Interviewer: The target is Phi92_gp140, with this sequence: MATVVKKKRLHELDSYDGDKSSAVALISVDEKEYKLPLSEIGGGADANPIQNLSGADGIVEIDPNIADDFIIRLGDPTTALSITPITDPVPGTRYELLLTLRQGTGANKITWPASVKWPNGAEPPLSYTLDAEDVLSLSSTDGGTTWKGAICGTGY

The starting minibinder is: SIDEDFRENLERGKQMPPGQKQEYLLNIFDMFRQYVPEEFMDEFDELEREAEEASESTVEEMMERMKEFIQKVEQSQ

Predicted complex (target, then binder):
């Protein structure tokens, strides 16, 4: 004898307030239903794509609202970097950007926006070897108003 | 070597598009400054000043003069 099971509407379900480490979500892909562990849901796992950029007309813009990891190929003698303002920044949040700057000629330079500050006011020199890469971080604790720069490594 | 890299950068600078050569040359001056011995600094500063006044017709000559300066510094080491 089969038991009739009544379907519940979403609002009829109890809220779950326990351990979520083994929880799953129901998803639908191409009209088929699957279960997905909660650990695989989320913008954090594989959501940090590297944005590859090349300056145009001596300008490159990085947008923290889209990405936080950038590879910038320097071709013009000097490239002005601009940082897009953060939309609706969350108070109490640290925003971090990772930049890889690749020398296209050995004598490419960056003009940093005024919002970028360096330790002791000393802007770091870039590498002078063709195809060398320098890795720098920018960190903001004021919603992107100022960015503290630091060298992670040079001359890769 | 540092001197070899900078001389290669100067040769590469001659192949830059018109209008970019002077700025590229001045970048090389800025980047090389930290390697200039004190006894050569007056000569370096004068050469840099001349490069700042270079035109499209004289910038390649200034690149050659900078290469010669780098070689002179290297040979004095």
């Amino acid at each position: 004898m089969a038991t009739v099971v009544k379907k519940k509407r979403l609002h009829e379900l109890d809220s779950y307030d326990g351990d979520k480490s083994s929880a799953v979500a129901l998803i639908s892909v191409d009209e088929k239903e699957y279960k997905l562990p909660l650990s695989e849901i989320g913008g954090g796992a594989d959501a940090n794509p590297i944005q590859n950029l090349s300056g145009a007309d001596g300008i490159v813009e990085i947008d923290p609202n889209i990405a936080d990891d950038f590879i910038i190929r320097l071709g013009d003698p000097t490239t002005a970097l601009s940082i897009t303002p953060i939309t609706d920044p969350v108070p109490g949040t640290r925003y971090e950007l990772l930049l890889t700057l690749r020398q296209g000629t050995g004598a490419n330079k960056i003009t940093w926006p005024a919002s970028v500050k360096w330790p002791n006011g000393a802007e770091p020199p870039l590498s002078y070897t063709l195809d060398a890469e320098d890795v720098l971080s920018l960190s903001s604790t004021d919603g992107g108003t100022t960015w503290k720069g630091a060298i992670c490594g040079t001359g890769y | 070597s540092i001197d070899e890299d900078f001389r290669e950068n100067l040769e590469r600078g001659k192949q830059m598009p018109p209008g970019q050569k002077q700025e590229y040359l001045l970048n090389i001056f800025d980047m090389f400054r930290q390697y200039v011995p004190e006894e050569f600094m007056d000569e370096f500063d004068e050469l840099e000043r001349e490069a700042e006044e270079a035109s499209e017709s004289t910038v390649e000559e200034m690149m050659e003069r900078m290469k010669e300066f780098i070689q002179k510094v290297e040979q004095s080491q």

Designer: Every structure and outcome here is a computed prediction, not a measurement.

Interviewer: The first step changes the binder by p.Ile2Phe/p.Asn27His. What happens?

Designer: It ranks far worse than its parent, the starting design. There, binder Ile2 in helix 1 rests against target Tyr128, while Asn27 in helix 2 hydrogen-bonds to the target backbone at Pro77 and Ala107. The variant has no reliable placement on the target. Histidine may fit poorly where the small amide sits, but either change could be responsible.

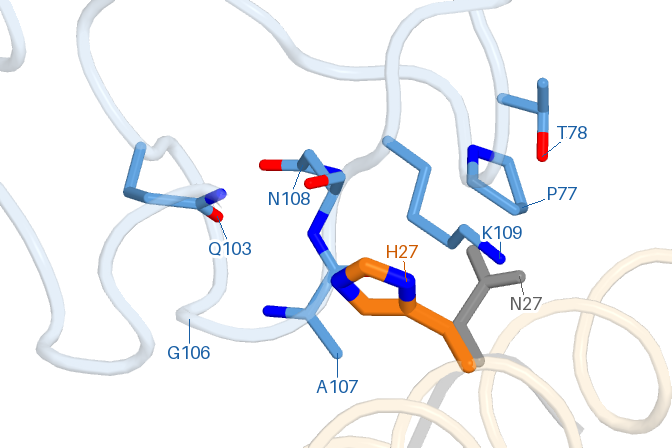
The p.Asn27His change is overlaid on the parent's pose near target Pro77, Ala107 and Lys109, with the old side chain gray, the new one orange and target residues blue. In every panel, a dashed line is a polar contact in that particular model; the text counts only contacts that most of the models share.

Interviewer: What about p.Ile28Tyr/p.Met31Leu, both in helix 2?

Designer: Predicted affinity decreases sharply. Both positions still touch target Ala107, but Leu31 lacks methionine's contact with target Tyr128, perhaps because it is shorter. Binder Asp5 and Asn9 also lose hydrogen bonds to target Thr129 and Gly106, respectively, suggesting that helix 1 sits differently.

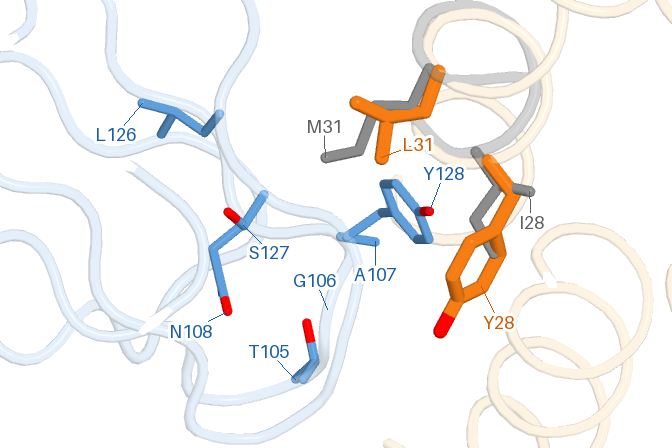
The p.Ile28Tyr/p.Met31Leu changes appear with target Gly106, Ala107 and Tyr128.

Interviewer: How does p.Asp3Tyr in helix 1 fare?

Designer: It ranks about the same, so the parent stays. Neither side chain makes lasting contact with the target, which may be why trading a charge for an aromatic ring matters so little.

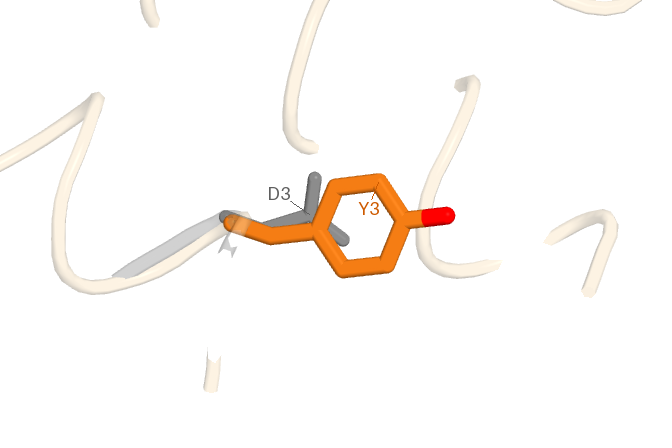
The p.Asp3Tyr change is shown with no target residue near enough to draw.

Interviewer: And p.Gly19Glu/p.Met31Tyr in helix 2?

Designer: That ranks better and becomes the parent. Binder Tyr31 keeps methionine's contacts with target Ala107 and Tyr128, reaches Lys109 and Leu126, and hydrogen-bonds to the Asn108 backbone. Binder Asp30 also gains packing against target Lys109. A ring tipped with a hydroxyl seems to suit this mix of side chains and exposed backbone. Position 19 stays off the interface, though this step cannot separate the two contributions.

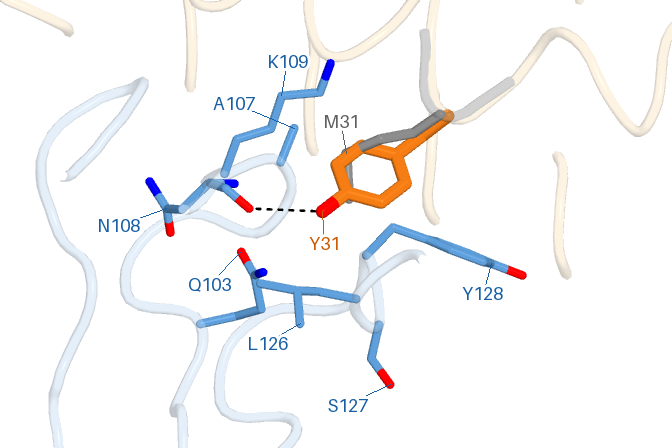
The p.Met31Tyr change is drawn among target Ala107, Asn108, Lys109, Leu126 and Tyr128.

Interviewer: From that parent, what does p.Tyr24Val/p.Asp30Leu do?

Designer: These helix 2 changes are expected to hurt badly. Binder Tyr24 spans target Pro77, Thr105 and Ala107 and hydrogen-bonds to the Thr105 backbone, whereas the small valine reaches only Pro77. Leu30 still touches target Lys109 but has no charge to keep the salt bridge. The hydrogen bond from binder Gln20 to target Asp76 disappears too.

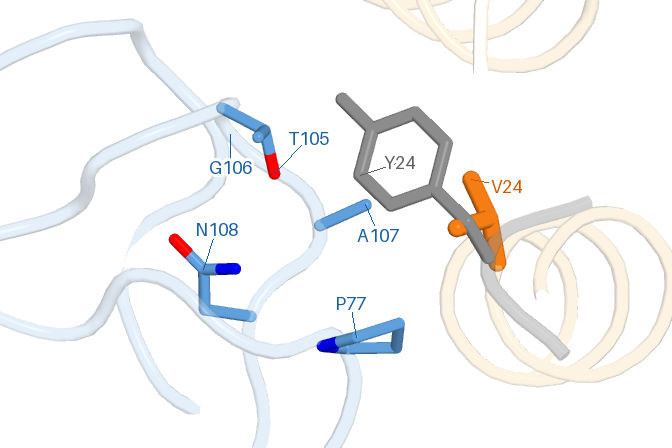
The p.Tyr24Val change is shown beside target Pro77, Thr105 and Ala107.

Interviewer: Where does p.Asp5Ser/p.Asn9Val in helix 1 rank?

Designer: Far worse than the parent. Binder Asp5 hydrogen-bonds to target Thr129, and binder Asn9 to the backbone of target Tyr128. The replacements retain some packing but neither bond. Serine is shorter and valine has no polar side-chain group, so lost hydrogen bonding is a plausible cause.

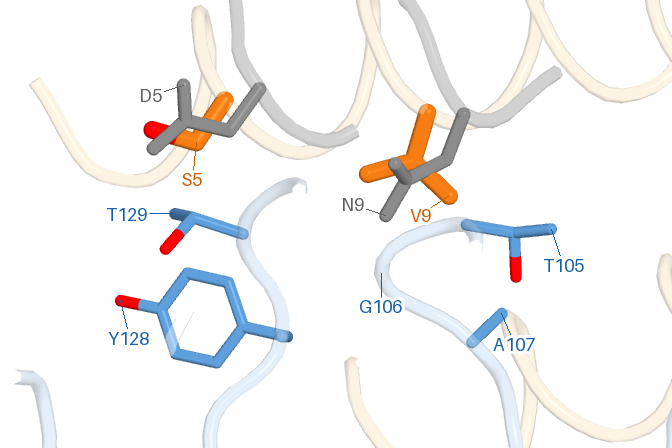
The p.Asp5Ser/p.Asn9Val changes appear with target Gly106, Tyr128 and Thr129.

Interviewer: What comes of p.Asn9Asp/p.Arg12Lys in the same helix?

Designer: A large decrease in predicted affinity. Binder Asp9 touches target Tyr128 without bonding to its backbone, probably because aspartate lacks asparagine's hydrogen-bond donor. Binder Arg12 bonds to the target's Thr105 backbone and lies against Thr105 and Leu130, while lysine only grazes Leu130. Similar size or charge does not guarantee the same bonds.

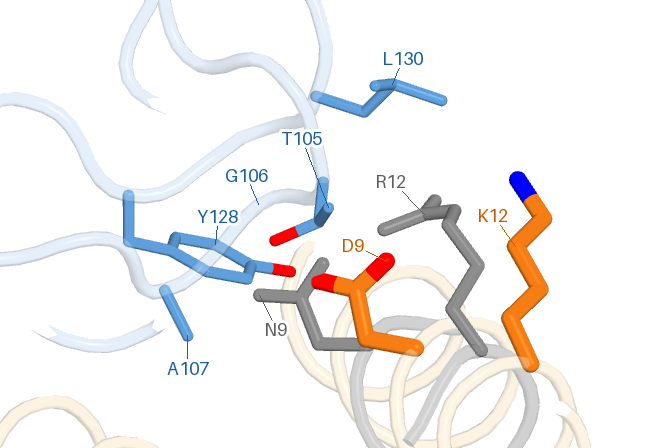
The p.Asn9Asp/p.Arg12Lys changes are drawn with target Thr105, Tyr128 and Leu130.

Interviewer: And p.Ile2His/p.Asn9Arg?

Designer: It ranks far worse, with no dependable bound arrangement. Binder Ile2 only brushes target Tyr128 in this parent, whereas Asn9 fits against target Gly106 and bonds to the Tyr128 backbone. Arginine may be too long for that space, though its effect is not isolated.

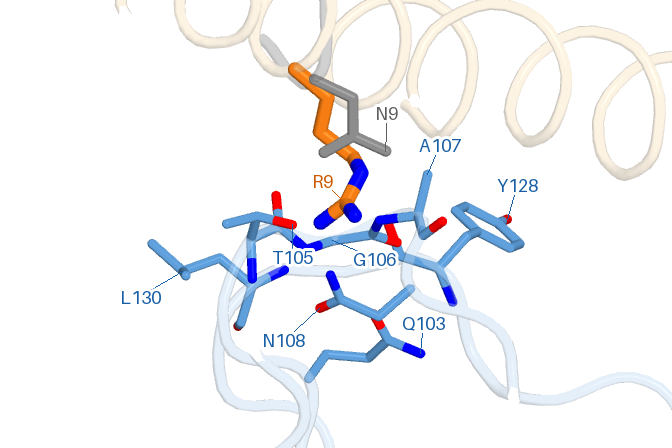
The p.Asn9Arg change is overlaid on the parent's pose near target Gly106 and Tyr128.

Interviewer: In helix 2, how does p.Glu23Tyr/p.Tyr24Glu do?

Designer: The swap is expected to hurt greatly, and the binder's position becomes uncertain. In the parent, both residues lie against target Pro77, with Glu23 bonding to target Thr78 and Tyr24 to the target's Thr105 backbone. The acid and the ring apparently cannot do each other's jobs.

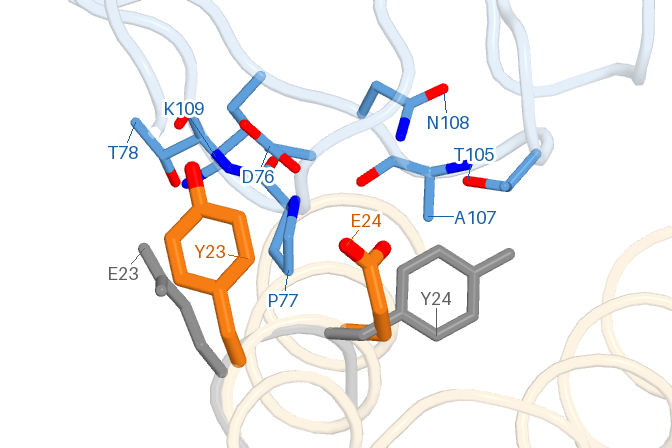
The p.Glu23Tyr/p.Tyr24Glu changes are laid onto the parent's pose beside target Pro77, Thr78 and Thr105.

Interviewer: What about p.Ser55Asp, in a binder loop?

Designer: Predicted affinity increases, and this becomes the parent. The change adds a negative charge, but neither residue keeps contact with the target, so the contacts do not explain the gain.

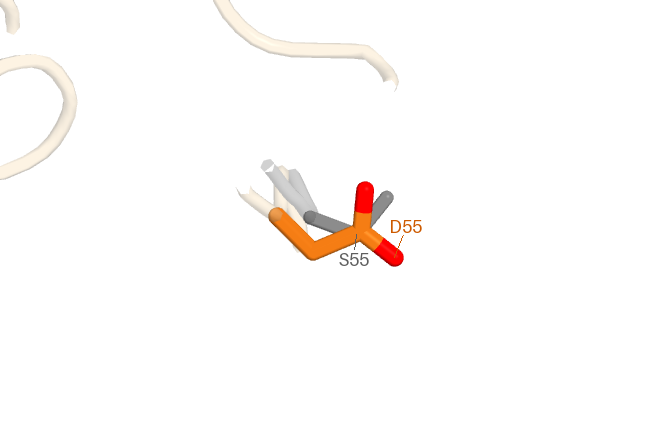
The p.Ser55Asp change is shown with no target residue close enough to include.

Interviewer: How does p.Met16Ala/p.Asn27Asp compare?

Designer: It ranks far worse, and no convincing complex emerges. Binder Met16, in the loop after helix 1, touches target Pro77 in this parent, and alanine has much less reach. Aspartate at 27 keeps asparagine's shape but cannot donate hydrogen bonds to the target backbone at Pro77 and Ala107. Either loss could matter.

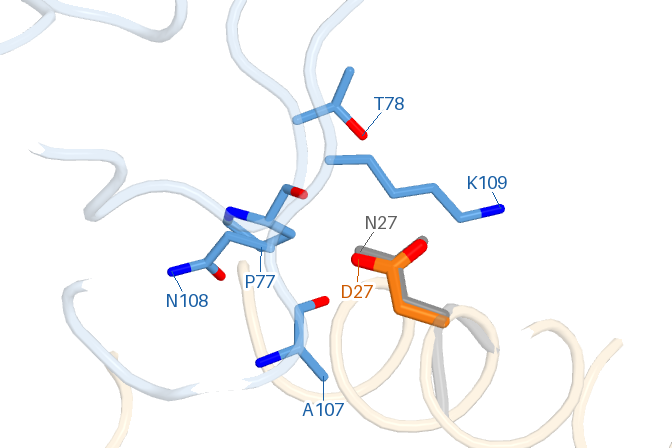
The p.Asn27Asp change is overlaid on the parent's pose near target Pro77, Ala107 and Lys109.

Interviewer: What is the outcome of p.Phe6Tyr/p.Tyr24Phe?

Designer: Predicted affinity decreases steeply. Binder position 6, in helix 1, meets target Tyr128 with either ring. Phe24 still touches target Thr105 and Ala107 but loses Pro77 and the backbone hydrogen bond. Binder Tyr31 and Tyr35 also lose target Leu126 and Tyr128, respectively. The missing hydroxyl at 24 is a likely factor, but the added one at 6 may disturb its neighbours.

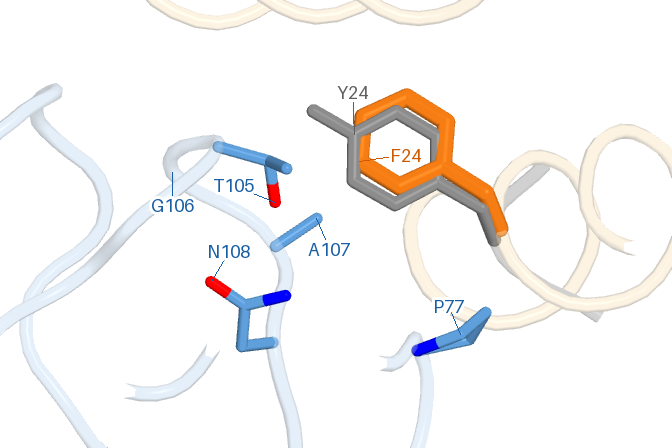
The p.Tyr24Phe change appears beside target Pro77, Thr105 and Ala107.

Interviewer: And p.Asn27Met/p.Asp30Asn?

Designer: That pair ranks far worse and cannot be placed with confidence. Methionine lacks the amide through which binder Asn27 bonds to the target backbone, and neutral Asn30 cannot form a salt bridge with target Lys109. Each Asn27 replacement so far leaves the placement uncertain, which suggests that it is an anchor, although each comes with another change.

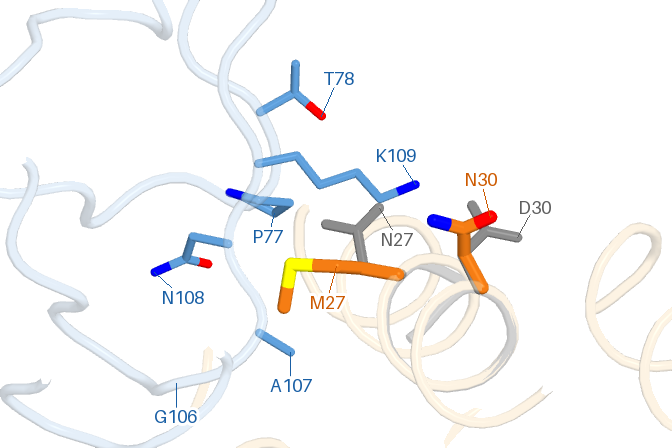
The p.Asn27Met/p.Asp30Asn changes are laid onto the parent's pose with target Pro77, Ala107 and Lys109.

Interviewer: What does p.Ile28Met/p.Asp30Glu give?

Designer: It is expected to hurt a great deal. Yet binder Met28 still touches target Ala107, and Glu30 keeps the packing and salt bridge with target Lys109, so the contacts leave this unexplained. Longer, more flexible side chains might cost more to hold in place.

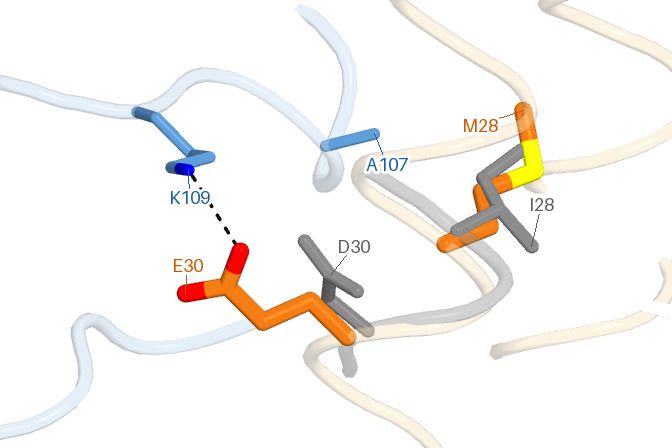
The p.Ile28Met/p.Asp30Glu changes are shown with target Ala107 and Lys109.

Interviewer: How about p.Tyr31Gln?

Designer: It ranks worse. Glutamine keeps contact with target Ala107 and bonds to the backbone of Gly106 instead of Asn108, but gives up Lys109, Leu126 and Tyr128. As a single change, this shows that tyrosine is favored over glutamine here, probably for the broad packing of its ring.

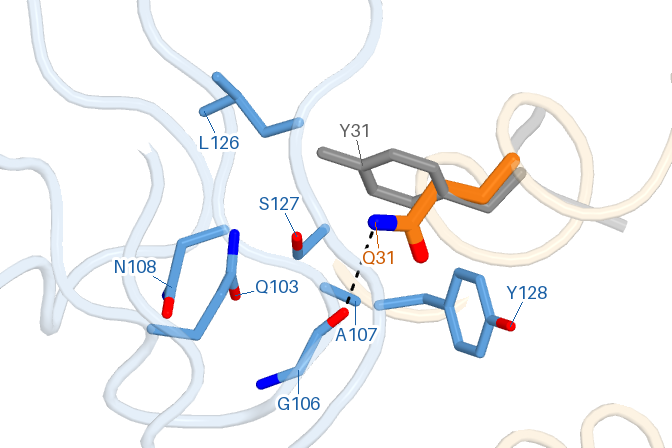
The p.Tyr31Gln change is drawn among target Gly106, Ala107, Asn108, Leu126 and Tyr128.

Interviewer: And p.Asp5Glu/p.Tyr31Glu?

Designer: Predicted affinity decreases greatly. Binder Glu5 rests against target Tyr128 and Thr129, which Asp5 only skims in this parent. Glu31, however, loses the bond to target Asn108 and hardly reaches Leu126 and Tyr128, while binder Tyr35 loses Tyr128. A charge probably suits this partly hydrophobic patch poorly.

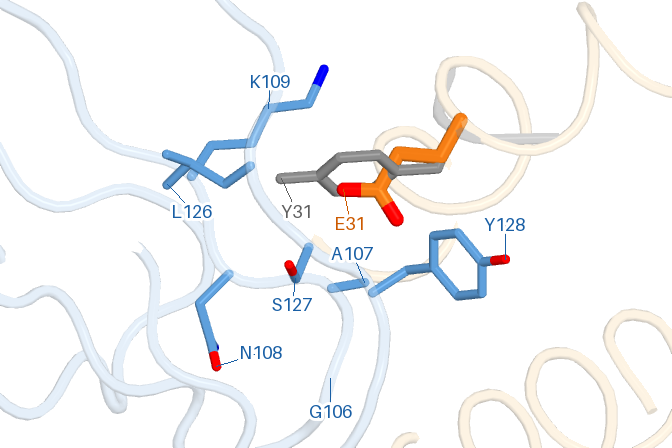
The p.Tyr31Glu change appears with target Asn108, Lys109, Leu126 and Tyr128.

Interviewer: What happens with p.Asp3Tyr/p.Met16Leu?

Designer: It is expected to help, and both changes are kept. Binder Leu16 lies against target Thr105, where Met16 instead touches Pro77, and binder Arg12 gives up its packing against Thr105. Tyr3 makes no sustained contact. Since p.Asp3Tyr alone is neutral, leucine is the likelier contributor, perhaps by covering threonine's methyl group, though that comparison involves an earlier parent.

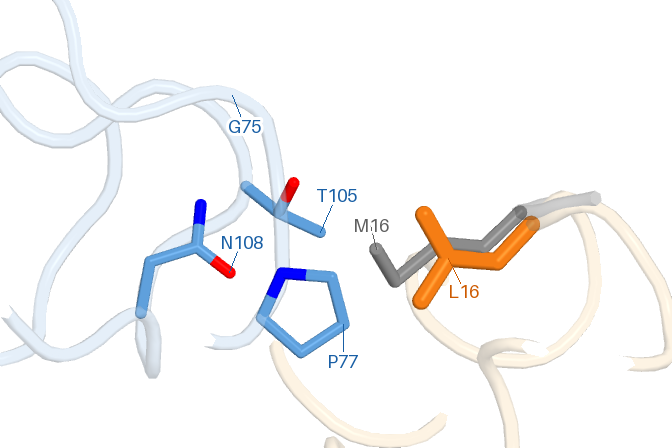
The p.Met16Leu change is shown near target Pro77 and Thr105.

Interviewer: Which design is best overall?

Designer: That one, which carries p.Asp3Tyr/p.Met16Leu/p.Gly19Glu/p.Met31Tyr/p.Ser55Asp. It ranks far better than the start and has a confidently predicted interface. Its sequence is: SIYEDFRENLERGKQLPPEQKQEYLLNIFDYFRQYVPEEFMDEFDELEREAEEADESTVEEMMERMKEFIQKVEQSQ

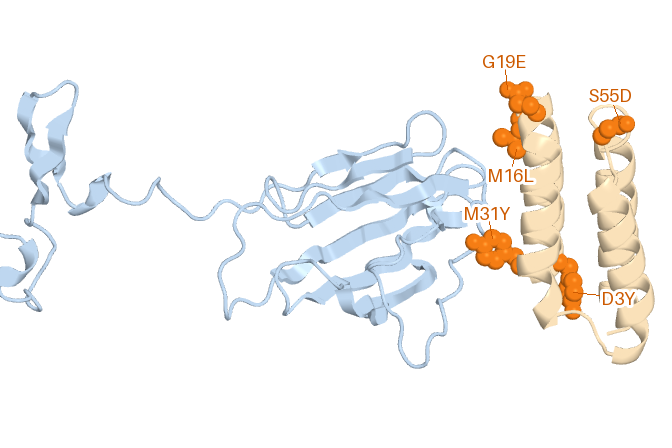
The whole final complex shows the target in pale blue and the binder in pale orange, with side chains that differ from the start as orange spheres.

Interviewer: So what does this target want from a binder?

Designer: The predictions favor side chains that hydrogen-bond to the backbone of its loops while packing closely around them. On the binder, that means short amides at Asn9 and Asn27, arginine at 12, and tyrosines at 24 and 31. Together they bond to target Pro77, Thr105, Ala107, Asn108 and Tyr128.

Around these, the favored design sets binder Phe6 and Tyr35 against target Tyr128, Leu16 against target Thr105, and Ile28 against target Ala107. Binder Asp30 supplies a short acid for target Lys109, while binder Gln20 and Glu23 bond to target Asp76 and Thr78.

The predictions disfavor variants that remove those hydrogen-bond donors, replace the rings at 24 or 31 with smaller or charged groups, or neutralize or lengthen Asp30. Most of that evidence comes from paired changes, so the overall pattern is firmer than the case for any single position.